# Minibinder variants against a Leptospira PIN family toxin

The starting design is a 94-residue helical minibinder that lays its fourth helix along a putative PIN family toxin from a Leptospira toxin-antitoxin system. None of these binders was made or assayed; all structures and binding effects are predictions.

Target sequence: MKIVLDTNVLLSSYLFQGYTAEVFDHVWLNHEIIVSEWILEEFREVCSRKFKIKDKEILEVLDHLKSGAKVYQPKGLPPKVSADPDDDNILHIAVFSKADWILSGDSDLLKLKQFQKIEIISPREYKLKFLV

Starting design: SLRAELRAQRDRILRILRRFGVGEALRERFRAAVDAGSLRETRDALNAALDVLGRLDDDSPEFSRAMFILRLALKKVNTGAHREALSEPAVRHN

Modelled complex:
């Protein structure tokens, strides 16, 4: 499966204890992780601004992510589906990369359930289906 | 190699564990696992240490950085140990 991980899934996986980190590891080992340059830049910015993590540690994590994920720079314009442009950026990479799933905790994305045959699921739904 | 990366990070992680009050027994368990090159024992020690840290009610930047470092080490073990175990033809177990 090709699975897009949103920024908050990445942040939860590297900063907090919980099932999202377990889900991340399972996706890493069994599927193909898809991210965009936009997602990685947002991850870096939040780690630096909100969590005060030093650039050295952020680069170590980004190097690990890039070693196991496919990183895209989507071309063209994002779809205009959500009131939140950040959601449209997630849909954009998912369409561009021909992803099978989007893994997100964002309620606005989850309400769509599906976009162009791309299924949108939460980390909790993933855990219940594959890890229980 | 993953074992070389873990040995390079050993003292940094031990300083973090000491700073946040992880006991001497668990710190020595982590040190011994890394020094022996045991990825399984290193994983188990990191999980135990993260359980201790996860009980702290700490939102400081220093704690966030510590969690970031420890979780990266654990993810490398979880994602790398599977790959290395598959490539090792003879592995003794306890």
């Amino acid at each position: 499966m090709k699975i897009v991980l949103d920024t908050n899934v990445l942040l939860s996986s590297y900063l907090f204890q919980g099932y999202t980190a377990e889900v991340f590891d399972h996706v890493w080992l069994n599927h193909e992780i898809i991210v965009s340059e936009w997602i990685l830049e947002e991850f870096r910015e939040v780690c630096s601004r909100k969590f005060k993590i030093k650039d050295k540690e952020i680069l170590e994590v980004l190097d690990h992510l890039k070693s196991g994920a496919k990183v895209y720079q989507p071309k063209g314009l994002p779809p205009k589906v959500s009131a939140d442009p950040d959601d449209d950026n997630i849909l954009h990479i998912a369409v561009f990369s021909k992803a099978d799933w989007i893994l997100s905790g964002d309620s606005d994305l989850l309400k769509l359930k599906q976009f162009q045959k791309i299924e949108i699921i939460s980390p909790r739904e993933y855990k219940l289906k594959f890890l229980v | 190699s993953l074992r070389a990366e873990l040995r390079a990070q050993r003292d940094r992680i031990l300083r973090i564990l000491r700073r946040f009050g992880v006991g001497e027994a668990l710190r020595e368990r982590f040190r011994a696992a890394v020094d022996a090159g045991s990825l399984r024992e290193t994983r188990d020690a990191l999980n135990a240490a993260l359980d201790v840290l996860g009980r702290l009610d700490d939102d400081s930047p220093e704690f966030s950085r510590a969690m970031f470092i420890l979780r990266l080490a654990l993810k490398k073990v979880n994602t790398g140990a599977h790959r290395e175990a598959l490539s090792e033809p003879a592995v003794r177990h306890n």

Binder Phe68 sits in a hydrophobic pocket that includes target Tyr14, Leu15, Ile53 and Val61, with binder Leu72 alongside. On one side, binder Arg12 and Arg65 form salt bridges with target Glu57. On the other, binder Arg71 lies against target Phe16, and binder Lys75 pairs with target Asp25.

## R65Q

Predicted affinity increases with R65Q. Glutamine gives up the salt bridge to target Glu57, but still rests against that residue and hydrogen bonds to both it and the backbone of target Lys54. The shorter, neutral side chain may fit better beside this lysine-bearing loop. This design becomes the current lead.

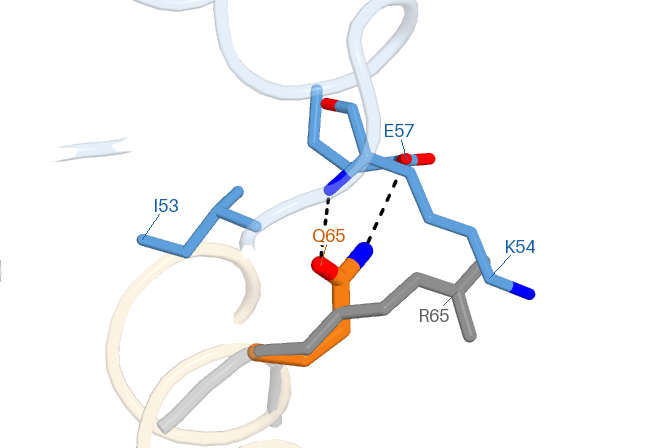
R65Q beside target Ile53, Lys54 and Glu57, with the old side chain gray, the new one orange and target residues blue. Each close-up shows one of several predicted models, with close polar atoms joined by dashes; the text goes by what most predictions agree on, which may be fewer bonds.

## L50A+F68Y

L50A+F68Y is predicted to be harmful. Binder Ala50, on the third helix, meets target Gln17, which leucine only grazed. Binder Tyr68 stays in the pocket but loses target Tyr14 and Phe43. Burying a hydroxyl can be costly, though either mutation could be responsible. Neither is kept.

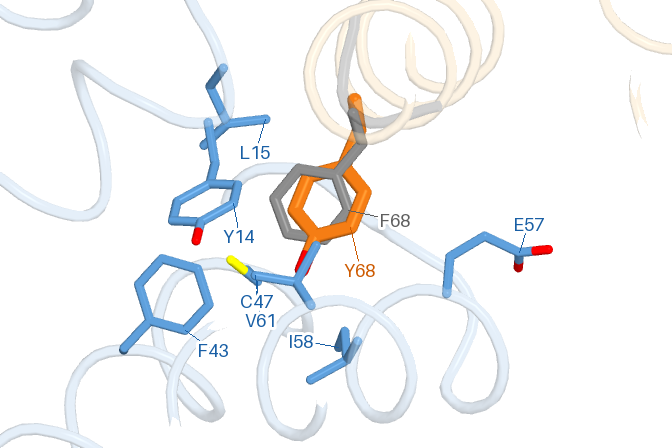
F68Y among target Tyr14, Leu15, Phe43 and Val61.

## S64L+K76L

With S64L+K76L, predicted affinity decreases sharply. Binder Ser64 sat against target Phe51, whereas leucine only brushes Phe51 and Ile53. Binder Leu76 touches target His64 as lysine did, without the charge. Binder Met67 also loses target Leu15 and Phe16, suggesting a disturbed fit, but the contacts do not explain so large a drop.

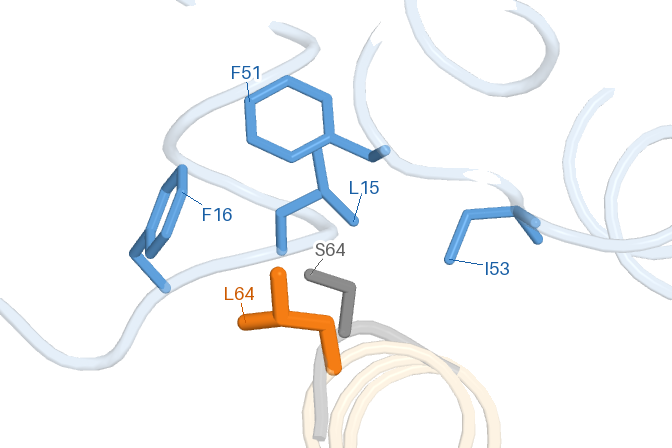
S64L near target Leu15, Phe16, Phe51 and Ile53.

## S64I

S64I is predicted to be tolerated, without benefit. Isoleucine makes only glancing contact with target Phe51, and binder Pro61 leaves target Lys52. Extra hydrophobic bulk seems to find little use here, so the current lead keeps serine.

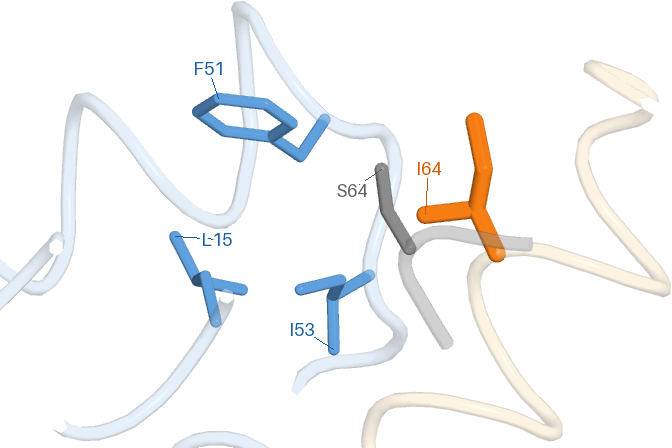
S64I near target Leu15, Phe51 and Ile53.

## L53R+L74F

The pair L53R+L74F is predicted to be damaging. Binder position 53 has no lasting contact with the target before or after, and binder Phe74 only just reaches target Asp25. The interface offers no clear explanation; arginine may instead unsettle the binder's own packing.

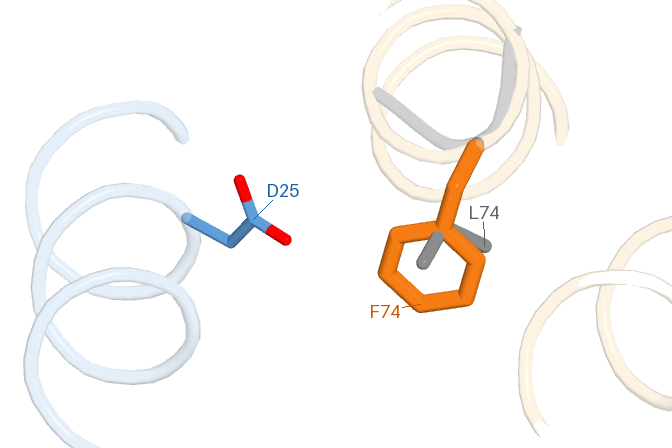
L74F beside target Asp25.

## R71A

R71A is predicted to be harmless. Alanine still touches target Tyr14 but loses arginine's hydrogen bonds to target Gln17 and the Ser13 backbone. Those bonds apparently add little, perhaps because water can replace them. With no gain, the current lead stands.

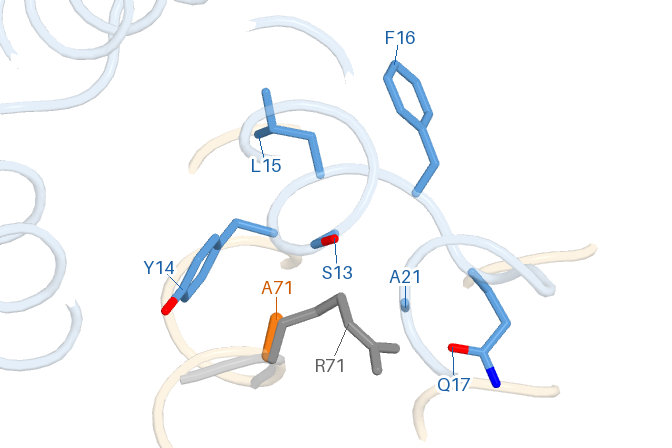
R71A facing target Ser13, Tyr14 and Gln17.

## L72V

Predicted affinity decreases with L72V. Leucine spans target Glu60, Val61 and His64, while valine reaches only Val61. Binder Pro61 and Ser64 also lose their contacts with target Lys52 and Phe51. Leucine's length probably helps seat the helix, and valine's branching near the backbone is generally less suited to helices.

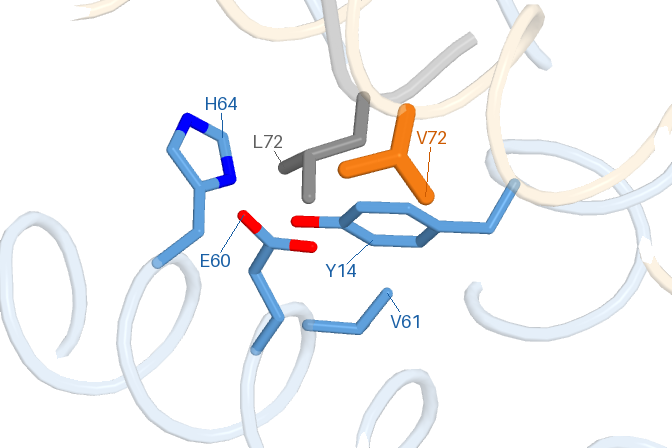
L72V opposite target Glu60, Val61 and His64.

## Q65W+K75N

Q65W+K75N leaves predicted affinity about the same. Binder Trp65 holds on to target Glu57 but drops the bond to the Lys54 backbone. Binder Asn75 trades the salt bridge with target Asp25 for hydrogen bonds to target Tyr14, Asp25 and His64, and also meets Trp28. Lysine's charge may be dispensable, unless the mutations offset each other. Neither is carried forward.

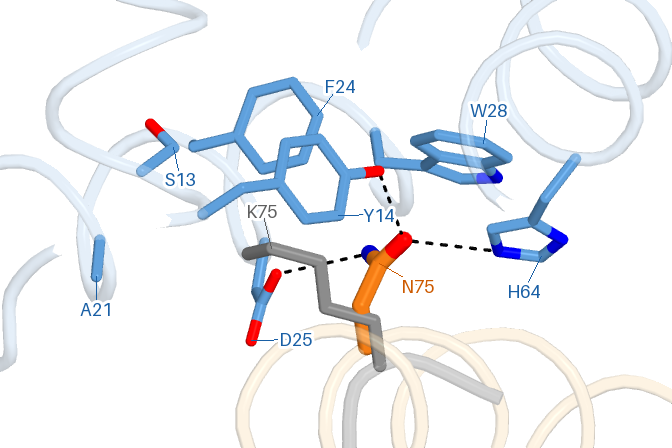
K75N among target Tyr14, Asp25, Trp28 and His64.

## M67F+F68Y

Together, M67F+F68Y are predicted to be tolerated, and the current lead is unchanged. Binder Phe67 adds target Gln17 to methionine's contacts with Leu15 and Phe16. Binder Tyr68 loses target Phe43 and Cys47, but this time retains Tyr14 and hydrogen bonds to the Glu57 backbone. The pocket therefore seems able to accept tyrosine in some settings.

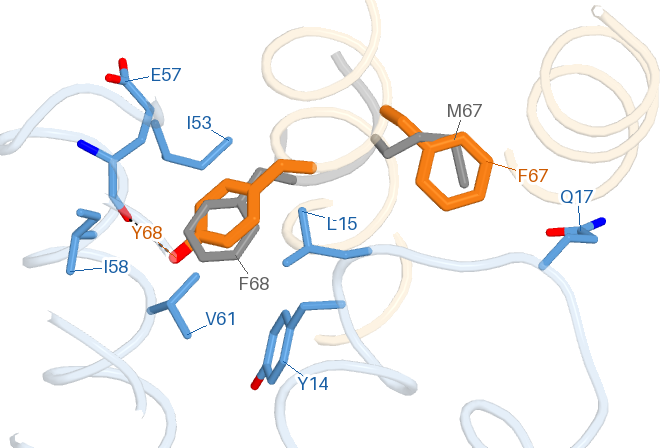
M67F and F68Y with target Tyr14, Leu15, Gln17 and Glu57.

## R12I+L72V

R12I+L72V is predicted to be severely damaging. Binder Val72 again touches only target Val61, and binder Ile12, on the first helix, loses the salt bridge to target Glu57 with nothing in its place. Since the drop exceeds that of L72V alone, the arginine probably contributes by complementing this acidic surface.

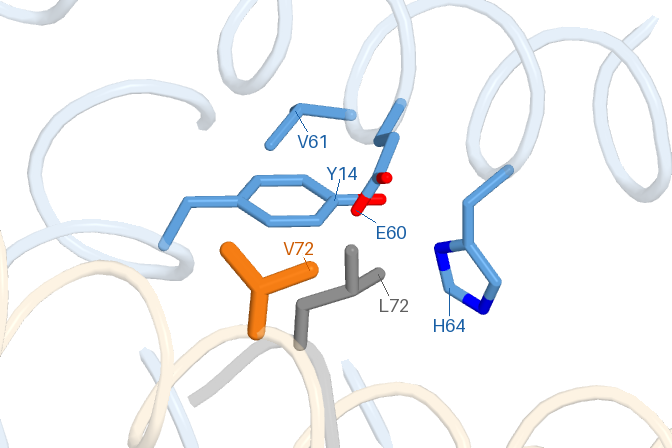
L72V with target Tyr14, Glu60, Val61 and His64.

## R71D

Predicted affinity decreases when R71D is introduced. Aspartate hydrogen bonds to target Gln17 but loses Ser13 and Tyr14, while binder Met67 comes away from target Leu15 and Phe16. Alanine was tolerated, so the likely problem is aspartate itself, a short acidic side chain beside nonpolar groups and backbone carbonyls.

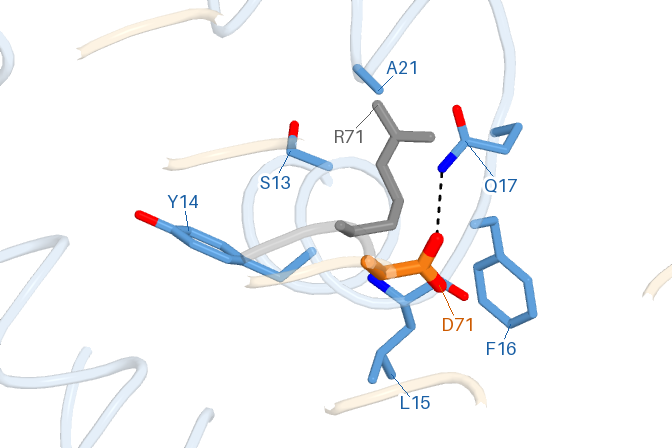
R71D near target Ser13, Tyr14 and Gln17.

## Q65Y+R71I

Q65Y+R71I is predicted to be harmless, though no improvement. Binder Tyr65, like tryptophan, keeps target Glu57 and loses the Lys54 backbone. Binder Ile71 leans on target Phe16 and Gln17 in place of arginine's hydrogen bonds. Both positions appear permissive, and the current lead stays.

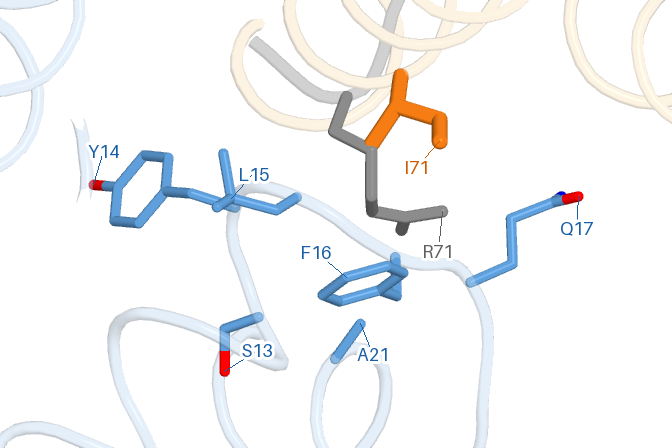
R71I beside target Phe16 and Gln17.

## R71Y

R71Y is predicted to be harmful. The ring covers target Tyr14 through Gln17 and bonds to the Gln17 backbone, but binder Met67 loses target Leu15 and Phe16, as it did with R71D. Tyrosine may gain its contacts at that neighbor's expense.

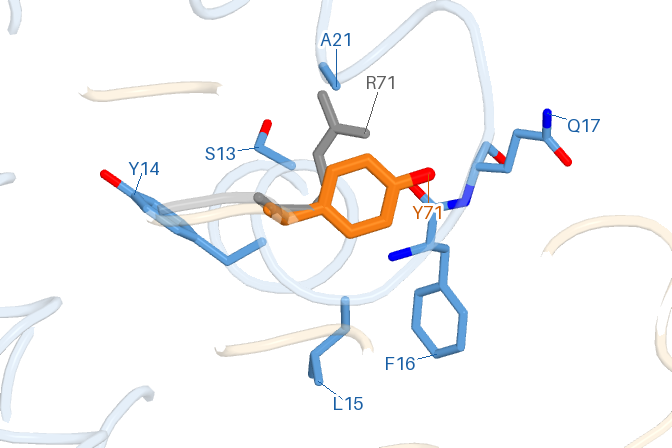
R71Y alongside target Tyr14, Leu15, Phe16 and Gln17.

## M67L+K75V

M67L+K75V is predicted to be advantageous. Binder Leu67 touches target Leu15 and Phe16 more lightly than methionine did. Binder Val75 gives up target Ser13 and Asp25 and nestles among Tyr14, Phe24, Trp28 and His64, while binder Arg71 takes over the Asp25 salt bridge. A compact nonpolar group plausibly suits these rings better than lysine, although neither mutation is examined alone. Both join R65Q in the current lead.

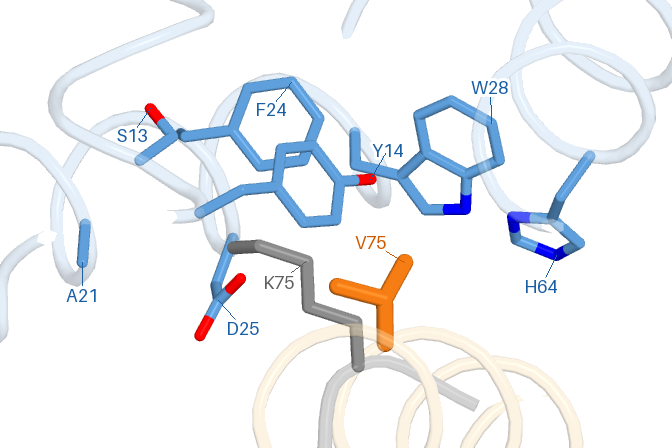
K75V among target Tyr14, Phe24, Asp25, Trp28 and His64.

## L50N+L72A

With L50N+L72A, predicted affinity decreases. Binder Asn50 gains a hydrogen bond to target Gln17, but binder Ala72 loses target Glu60, Val61 and His64, touching Tyr14 instead. This echoes the cost of shortening in L72V, though L50N may share responsibility.

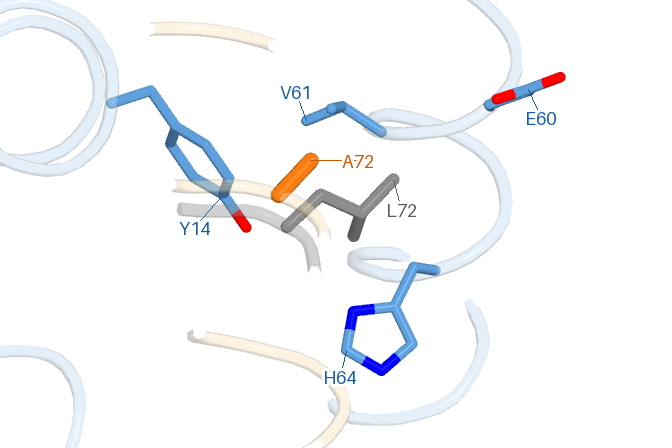
L72A with target Tyr14, Glu60, Val61 and His64.

## F68L+L74F

F68L+L74F is predicted to be helpful. Binder Leu68 no longer reaches target Phe43, Cys47 or Ile58, but keeps the rest of the pocket and gains a backbone-to-backbone hydrogen bond with Tyr14. Binder Phe74 rests on target Asp25, which leucine only skimmed, and binder Leu67 and Thr79 settle against target Leu15 and Leu29. A smaller pocket residue may let the helix sit closer, but the credit cannot be divided. Both mutations enter the current lead.

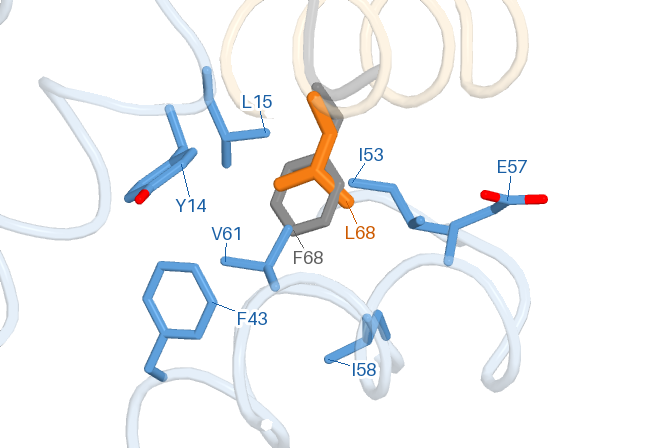
F68L among target Tyr14, Leu15, Phe43, Ile53 and Val61.

## N47L+H82F

Predicted affinity is essentially unchanged by N47L+H82F. Binder Leu47 loses asparagine's hydrogen bond to target Gln17, and binder Asp51 loses its own. Binder Phe82 lies on target Leu29 just as histidine did. These peripheral changes seem to matter little, and neither is kept.

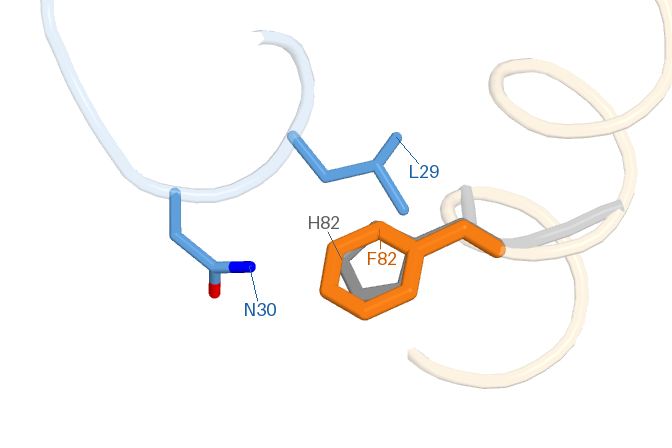
H82F beside target Leu29 and Asn30.

## R65Q+M67L+F68L+L74F+K75V

The best design overall carries R65Q+M67L+F68L+L74F+K75V. Its predicted affinity increases greatly over the start, and its interface is modelled with confidence.

Final sequence: SLRAELRAQRDRILRILRRFGVGEALRERFRAAVDAGSLRETRDALNAALDVLGRLDDDSPEFSQALLILRLAFVKVNTGAHREALSEPAVRHN

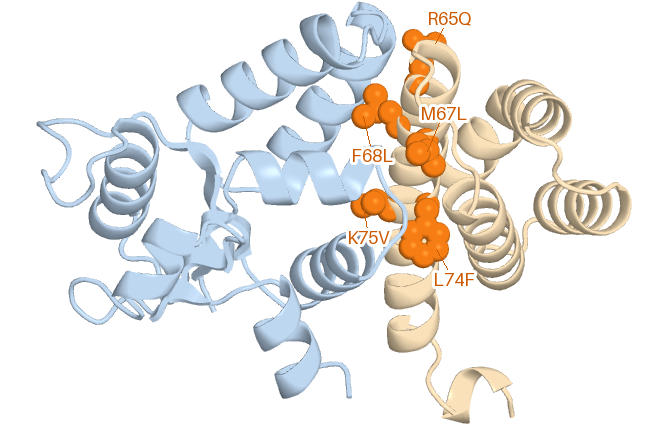
The final complex, with the target pale blue, the binder pale orange and side chains that differ from the start as orange spheres.

The predictions favor a helix with an aliphatic center: binder Leu68 in the pocket around target Leu15 and Val61, binder Leu72 reaching from target Glu60 to His64, and binder Val75 against the aromatic patch around target Trp28. The evidence for Leu68 and Val75 comes paired with binder Phe74 and Leu67, respectively. Beside this core, they favor binder Arg12 opposite target Glu57, and glutamine over arginine at binder position 65.

Binder position 71 accepts arginine, alanine or, with Q65Y, isoleucine, and extra bulk at position 64 brings no predicted gain. The binder changes to avoid are shortening Leu72, placing aspartate or tyrosine at 71 and, probably, removing Arg12; the pairs S64L+K76L, L53R+L74F and L50A+F68Y are also disfavored.